Biochemist: The target is the flagellar protein FliJ from a Bacillota bacterium: MYRFPLQKVLAYRQLKEEEAQARLAQVQREAETARQAYREAENAFLAGQADYSRRQSQQLRLSEALQASEYLALLAERLQACEAELMKQEERLQQQIAETEKAMQERKVMDKLREKDYARYQYRQAQAEQRQTDEIARNVFLRQAAE

The starting design is a 92-residue minibinder: MEERKRLPFETMKSILKKAKKGVKLVKEIEKILEKAAKGVADSEKLQKRYLKLGKSLRVALRVAVEAQLEQAKQLRKLAREDEREERRERRR

Predicted structure:
């Protein structure tokens, strides 16, 4: 029966990869939440811009232009805040992607070592079987030659 | 009663025109990249490219946002000047 000598190290690396993948999934969900908030603020600002541009063609009073401009400034400030939060979450995502890739590569090294060790084991088993077969044939031949 | 001054909107026209074109292109590119990233979400290379492109695309909208904030400051300044002129005329 084949037994990989470094099985405990492989199991540890598999666990670390799984833990990193779980963290990656969590950070991805948090980044998506920030992206959705940014998109909502983006859409509100662009819709406000389109409405303000339409109203400009109708020649606004100063008080009406102030009200419209202050509303757009509020939307602009919200959009800036959402962008700052999205950039923060994107930095976290970039870091977690790199950590997850590192854990994956470390596990892949162990997989390759196991693959090579298993091939060596199979070769040794084939050699032992061939030696046993040759020994049986030799013994049969020697017995027949004595008779 | 109608106000005596008209709003100075022409200073923003070229910025808004460029920002509108930029925002439209950014939205189209962002949608294409979002679909690509979801299709290969576990690929580190594509996720890194998506993050870099997303940052670059937001620059155009940031310019439009900053221009709008500056316009709001200019309109407030105009309104304050209009109030000071009205006070001077009432003191006579």
């Amino acid at each position: 029966m084949y037994r990989f000598p470094l099985q405990k190290v492989l199991a540890y690396r598999q666990l670390k990869e799984e833990e990193a993948q779980a963290r990656l999934a969590q950070v991805q969900r948090e980044a998506e939440t920030a992206r959705q908030a940014y998109r909502e603020a983006e859409n509100a600002f662009l819709a406000g811009q389109a409405d303000y541009s339409r109203r400009q063609s109708q020649q606004l009073r100063l008080s009406e232009a102030l009200q419209a401009s202050e509303y757009l400034a509020l939307l602009a400030e919200r959009l800036q805040a959402c962008e700052a939060e999205l950039m923060k979450q994107e930095e976290r995502l970039q870091q977690q992607i790199a950590e997850t890739e590192k854990a994956m590569q470390e596990r892949k090294v162990m997989d390759k070592l196991r693959e090579k060790d298993y091939a060596r084991y199979q070769y040794r088993q084939a050699q032992a079987e061939q030696r046993q077969t040759d020994e049986i044939a030799r013994n049969v031949f020697l017995r027949q030659a004595a008779e | 009663m109608e106000e005596r001054k008209r709003l100075p909107f022409e200073t923003m026209k070229s910025i808004l025109k460029k920002a509108k074109k930029g925002v439209k292109l950014v939205k189209e590119i962002e949608k294409i990249l979002e679909k690509a990233a979801k299709g290969v979400a576990d690929s580190e290379k594509l996720q890194k490219r998506y993050l870099k492109l997303g940052k670059s695309l937001r620059v155009a909208l940031r310019v439009a946002v900053e221009a709008q904030l500056e316009q709001a400051k200019q309109l407030r300044k105009l309104a304050r000047e209009d109030e000071r002129e009205e006070r001077r005329e009432r003191r006579r």

Which part of FliJ are we looking at?

Structural biologist: A mostly helical surface running from target Tyr38 to Glu90, with a loop around Gln56 to Arg61. All structures and binding outcomes here come from computation, not measurement. The starting binder has no reliable placement, so its contacts are unknown.

Biochemist: What does E2D+R76Y do, with replacements in the binder's first and third helices?

Structural biologist: Predicted affinity is lower than for the starting design. This candidate cannot be placed reliably either, so contacts offer no explanation.

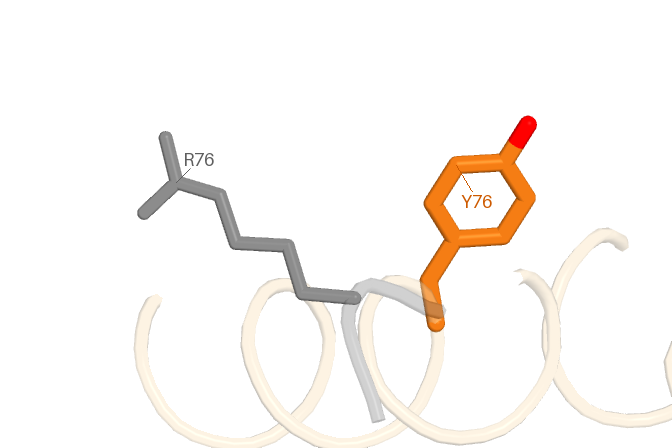
R76Y, with no target residue near enough to draw; close-ups show old side chains in gray, new ones in orange and target residues in blue. Only one of the repeated predictions is pictured each time, with dashes for its possible hydrogen bonds; the text follows the consensus of the predictions, so the two can differ.

Biochemist: F9I+L61H+L69N+L75M replaces four hydrophobic residues. How does it fare?

Structural biologist: It is predicted to impair binding, and its position stays uncertain. The more polar His61 and Asn69 might weaken a hydrophobic face of the binder's third helix, but that is conjecture.

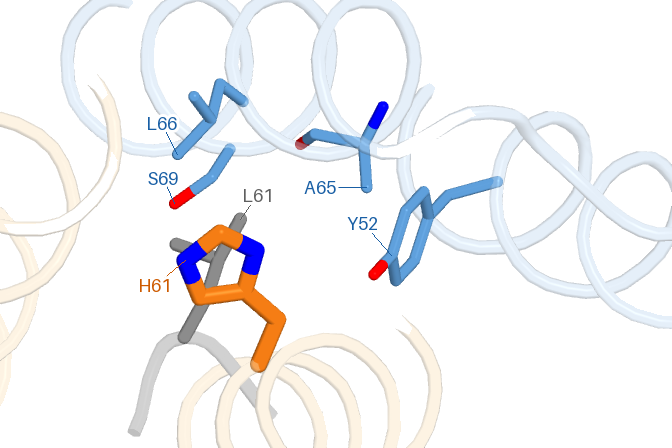
L61H with target Tyr52, Ala65, Leu66 and Ser69.

Biochemist: And L51H+V65I, in the second and third helices?

Structural biologist: That scores below the starting design. Without a dependable model of the complex, I cannot separate the added polarity at 51 from the added bulk at 65.

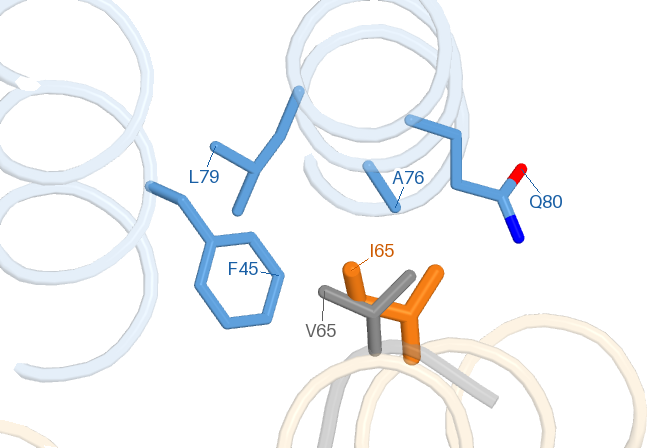
V65I with target Phe45, Ala76, Leu79 and Gln80.

Biochemist: Q68L+D82L turns two polar residues of the third helix into leucines. What happens?

Structural biologist: Predicted binding is reduced, and no clear docking emerges. Extra hydrophobic surface at these positions is not enough to settle the binder.

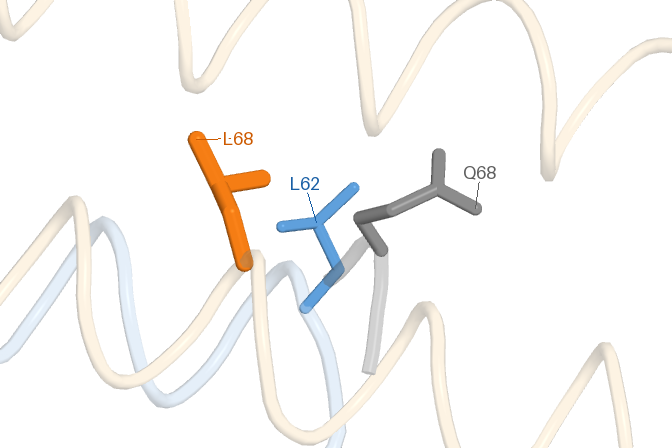
Q68L with target Leu62.

Biochemist: What about K5V+L7K+G22S+K31R, mostly in the first helix?

Structural biologist: Predicted affinity increases, and the binder now docks convincingly. Its Val5 rests against target Leu62, while Lys7, Ser22 and Arg31 make no lasting contact. That hydrophobic pairing may help, as may serine stiffening the helix in place of glycine, though neither is tested alone. All four carry forward into the current lead.

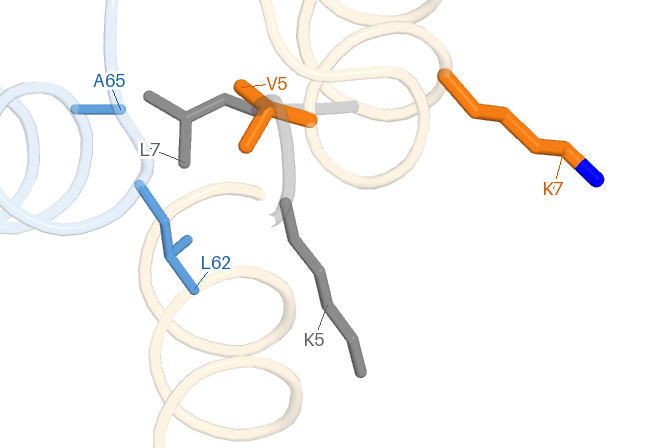
K5V and L7K with target Leu62 and Ala65.

Biochemist: Then R4Q+K55V+L61D. What do the old residues touch?

Structural biologist: Binder Arg4 grazes target Leu62, Lys55 lies against Glu90, and Leu61 sits on Glu42, Phe45 and Leu79. With the replacements, predicted affinity is far lower and the docking becomes unreliable. Asp61 is a plausible cause, since it would bring a negative charge to a hydrophobic patch beside a glutamate.

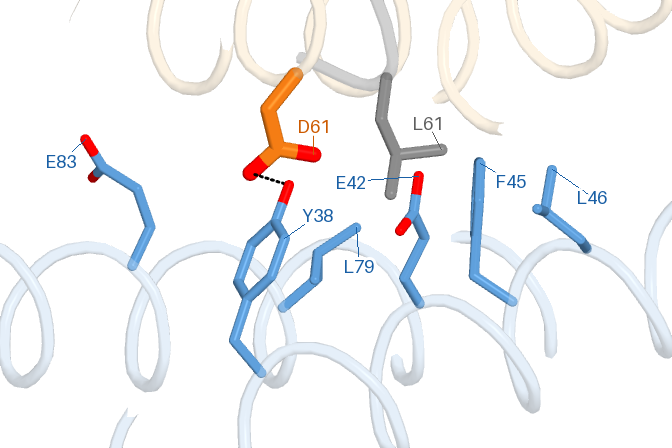
L61D with target Glu42, Phe45, Leu79 and neighbors.

Biochemist: What is at stake in M12S+E44N+A64N+Q68V?

Structural biologist: Binder Met12 and Ala64 brush target Gln49 and Phe45, respectively. Binder Glu44 meets target Ile97 and the like-charged Glu101, while Gln68 packs against Phe45 and Leu72 and hydrogen-bonds to Ser69. Predicted binding is greatly reduced, leaving no trustworthy placement. Valine cannot make that hydrogen bond, which may contribute.

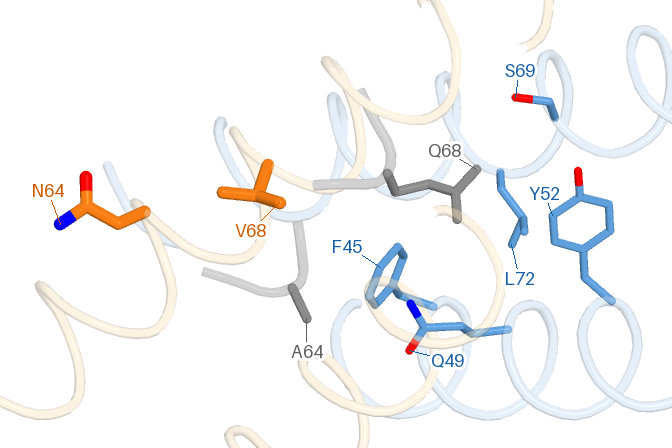
Q68V and A64N with target Phe45, Gln49, Tyr52, Ser69 and Leu72.

Biochemist: And K27L+E30Q+E44K+R76L?

Structural biologist: Binder Lys27 hydrogen-bonds to target Asn43, and binder Glu30 and Arg76 form salt bridges with target Arg39 and Glu70. Binder Glu44 lies by target Glu101. The candidate scores far below the current lead and loses its defined position. Giving up three polar links probably outweighs any relief of the repulsion at 44.

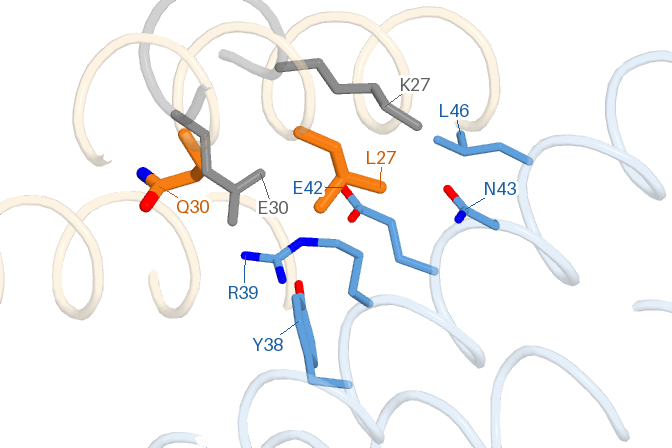
E30Q and K27L with target Arg39, Glu42, Asn43 and neighbors.

Biochemist: K27P+E30L+R58K+Q71I revisits two of those positions. What do the others do?

Structural biologist: Binder Arg58 lies along target Tyr38 and Leu86 and bridges to both Glu83 and Glu90; binder Gln71 skims target Tyr52 and Ser69. Predicted affinity decreases, and the docking is again uncertain. Proline could distort the second helix, and lysine may not span two carboxylates as arginine does.

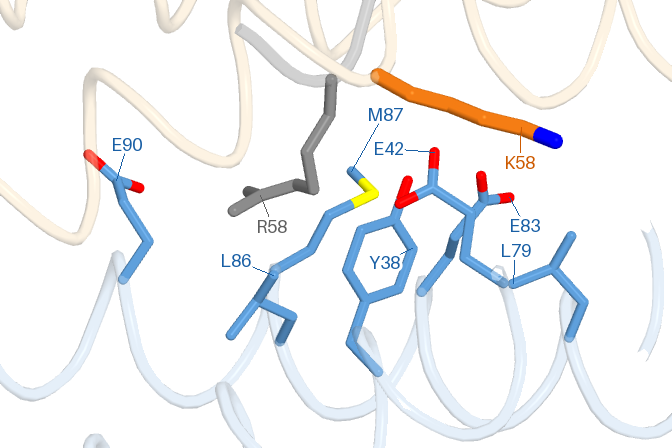
R58K with target Tyr38, Glu83, Leu86, Glu90 and neighbors.

Biochemist: How about V23M+A79Y?

Structural biologist: Binder Val23 rests on target Leu46, and Ala79 just reaches Leu62 and Leu66. Predicted binding is essentially unchanged, so the current lead stays. Tyr79 covers target Leu62, Ser63 and Leu66, but Met23 only grazes Glu42 and Leu46. Binder Lys27 also gains a salt bridge to target Glu42, and Arg76 a contact with Leu66. Gains and losses may cancel.

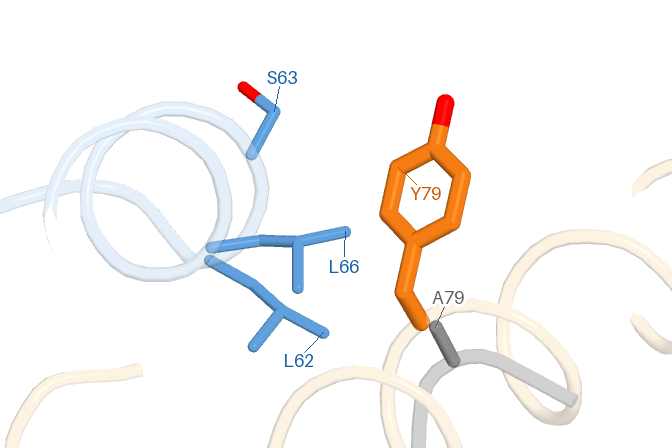
A79Y with target Leu62, Ser63 and Leu66.

Biochemist: K27Y+A79I alters the binder's link to target Asn43 and that same alanine. The result?

Structural biologist: It is predicted to impair binding severely, and no credible placement remains. Every candidate replacing binder Lys27 so far has lost its docking, which suggests the lysine matters in this arrangement, though it is never replaced alone.

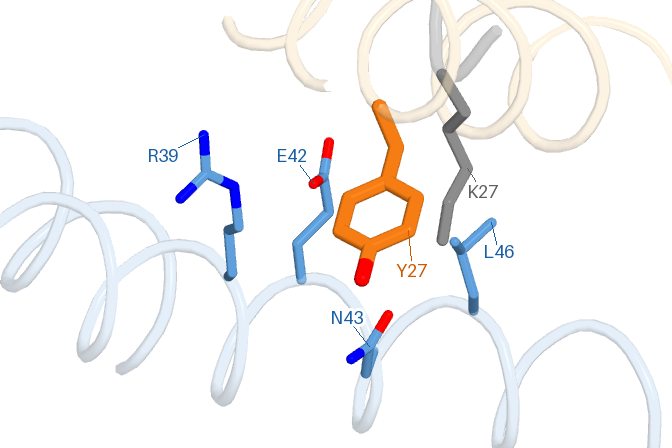
K27Y with target Arg39, Glu42, Asn43 and Leu46.

Biochemist: What does M12H+E34Q+R58N+V65N involve?

Structural biologist: Besides binder Met12 and Arg58, it changes Glu34, which pairs with target Arg39 near the like-charged Glu32, and Val65, which nestles among target Phe45, Ala76, Leu79 and Gln80. Predicted affinity is much lower, and the binder cannot be positioned with confidence. Likely reasons are the lost salt bridges and a polar asparagine facing a largely hydrophobic patch.

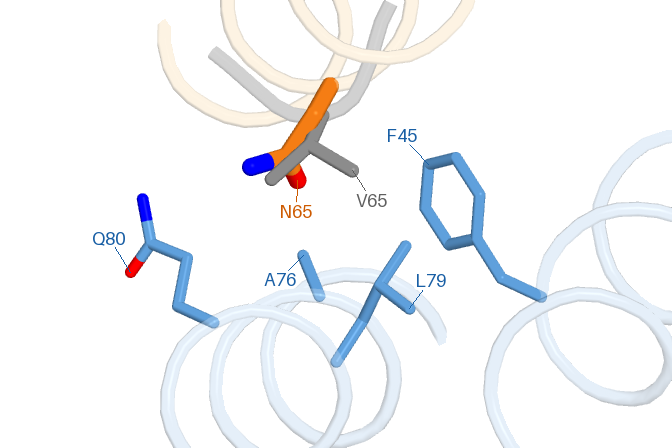
V65N with target Phe45, Ala76, Leu79 and Gln80.

Biochemist: K55Q+Q71L changes the binder lysine against target Glu90 and the glutamine skimming Tyr52 and Ser69. Where does that land?

Structural biologist: Predicted binding is improved, and this becomes the current lead. Binder Gln55 hydrogen-bonds to target Glu90, while Leu71 only brushes Ser69. The new bond may be more useful than the lysine's packing, or leucine may steady the helix; the pair cannot be disentangled.

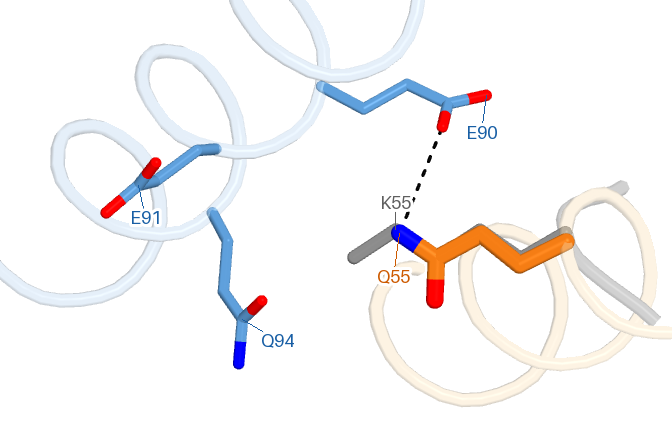
K55Q with target Glu90, Glu91 and Gln94.

Biochemist: In V26T+I32V, neither binder residue keeps any contact with FliJ. What follows?

Structural biologist: The candidate scores above the current lead and replaces it. Thr26 and Val32 also stay off the target, so contacts do not explain the gain. An effect on the binder's own fold is possible.

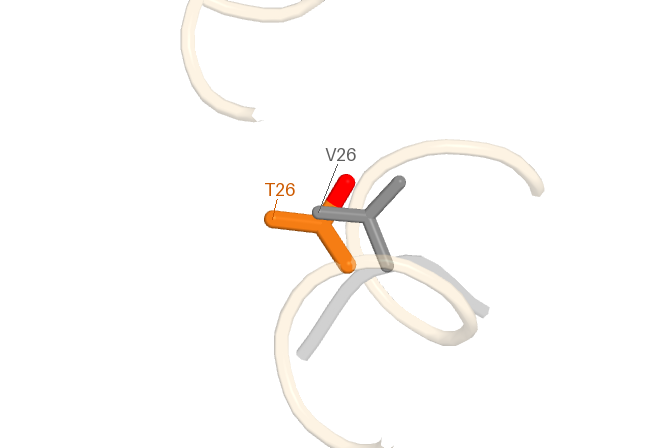
V26T, with no target residue near enough to draw.

Biochemist: K20E+K45D swaps two positive charges for negative ones. Where are they?

Structural biologist: Binder Lys20 lightly touches target Leu46 and Ala50, and Lys45 has no regular partner. Predicted affinity is lower. Glu20 grazes target Gln49, Asp45 remains unengaged, and binder Met1 leaves target Leu62. The added negative charge may suit this glutamate-rich surface poorly.

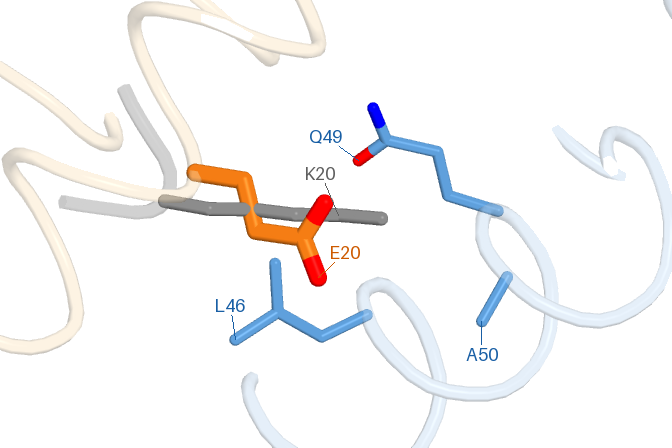
K20E with target Leu46, Gln49 and Ala50.

Biochemist: And E44Q+R62Q?

Structural biologist: Binder Glu44 lies against target Ile97 and Glu101, and Arg62 forms a salt bridge with Glu83. Predicted binding is reduced. Gln44 keeps the same partners, while Gln62 offers Glu83 only a hydrogen bond. Binder Gln47 and Lys48 gain polar links to target Gln28 and Glu101, but Met1 loses Leu62. The missing salt bridge plausibly costs more than those links return.

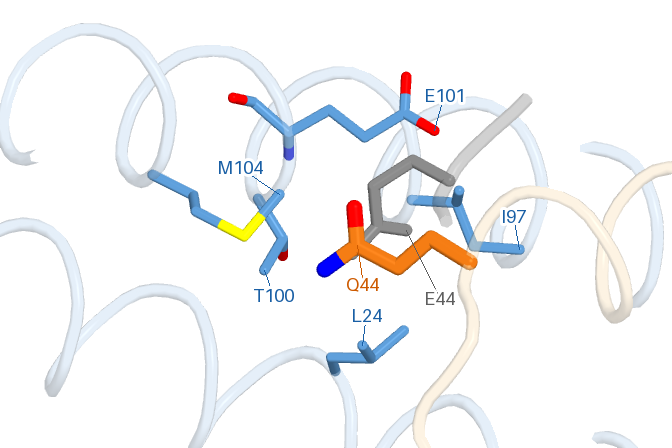
E44Q with target Ile97, Glu101 and neighbors.

Biochemist: What about G39Y+L57D+D82E?

Structural biologist: Binder Gly39 and Leu57 have no consistent target contact, and Asp82 just reaches target Leu62. Predicted affinity is far higher, so all three are kept. The longer Glu82 packs against Leu62, while Tyr39 and Asp57 still have no steady partner. The binder also shifts: its Pro8 settles onto target Phe45, Leu46 and Gln49, as Met1 and Val5 leave Leu62 and Phe9 leaves Tyr52. That rearrangement may explain the gain, but no single replacement can be credited.

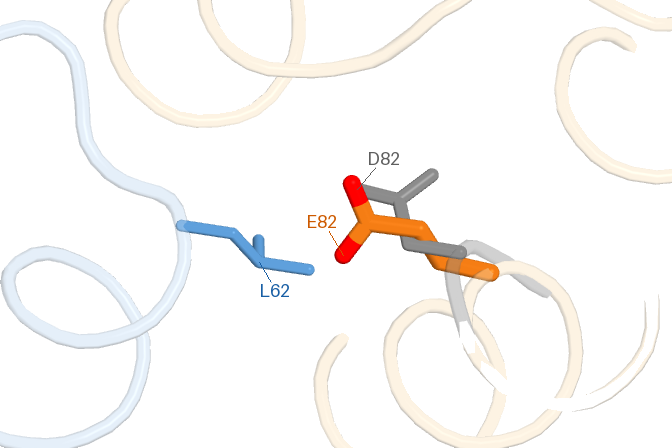
D82E with target Leu62.

Biochemist: Which design comes out best overall?

Structural biologist: That one, with a confidently modelled interface and predicted affinity far above the start: MEERVRKPFETMKSILKKAKKSVKLTKEIERVLEKAAKYVADSEKLQKRYLKLGQSDRVALRVAVEAQLELAKQLRKLAREEEREERRERRR

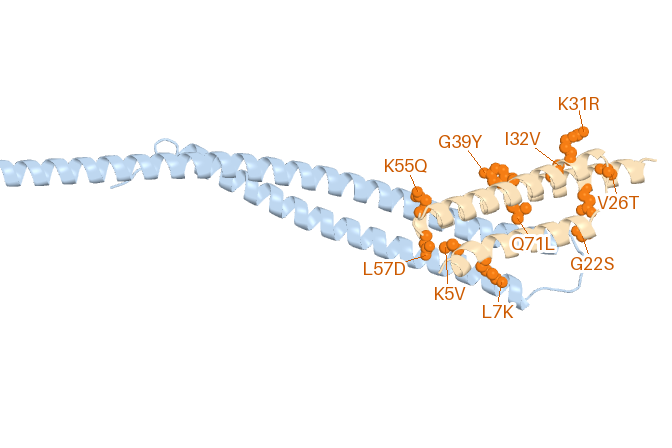
The final complex, with the target pale blue, the binder pale orange and side chains differing from the start as orange spheres.

Biochemist: So what does FliJ want from a binder?

Structural biologist: The predictions favor a hydrophobic center with charged edges. On the binder's third helix, Leu61 and Val65 cover target Phe45 and Leu79, and Leu69 meets Ala73 and Ala76. Binder Gln68 combines packing on Phe45 with a hydrogen bond to target Gln49. Around them, arginines suit the target's glutamates: Arg58 pairs with Glu83 and Glu90, Arg62 with Glu83, Arg76 with Glu70, and Arg4 with Glu42.

The first helix supplies nonpolar Pro8 at target Phe45 and Ile15 at Tyr52. Its small hydroxyl residues, Thr11 and Ser14, hydrogen-bond to target Gln49 and Gln56, while Lys18 binds the loop backbone and Glu64. Binder Ser22, Val23 and Glu82 gather around target Leu62.

The predictions argue against polar side chains at binder 61 and 65, replacing Gln68 or the arginines at 58, 62 and 76, and turning Lys20 and Lys45 acidic. Those changes all came in combinations, so each warning is an inference.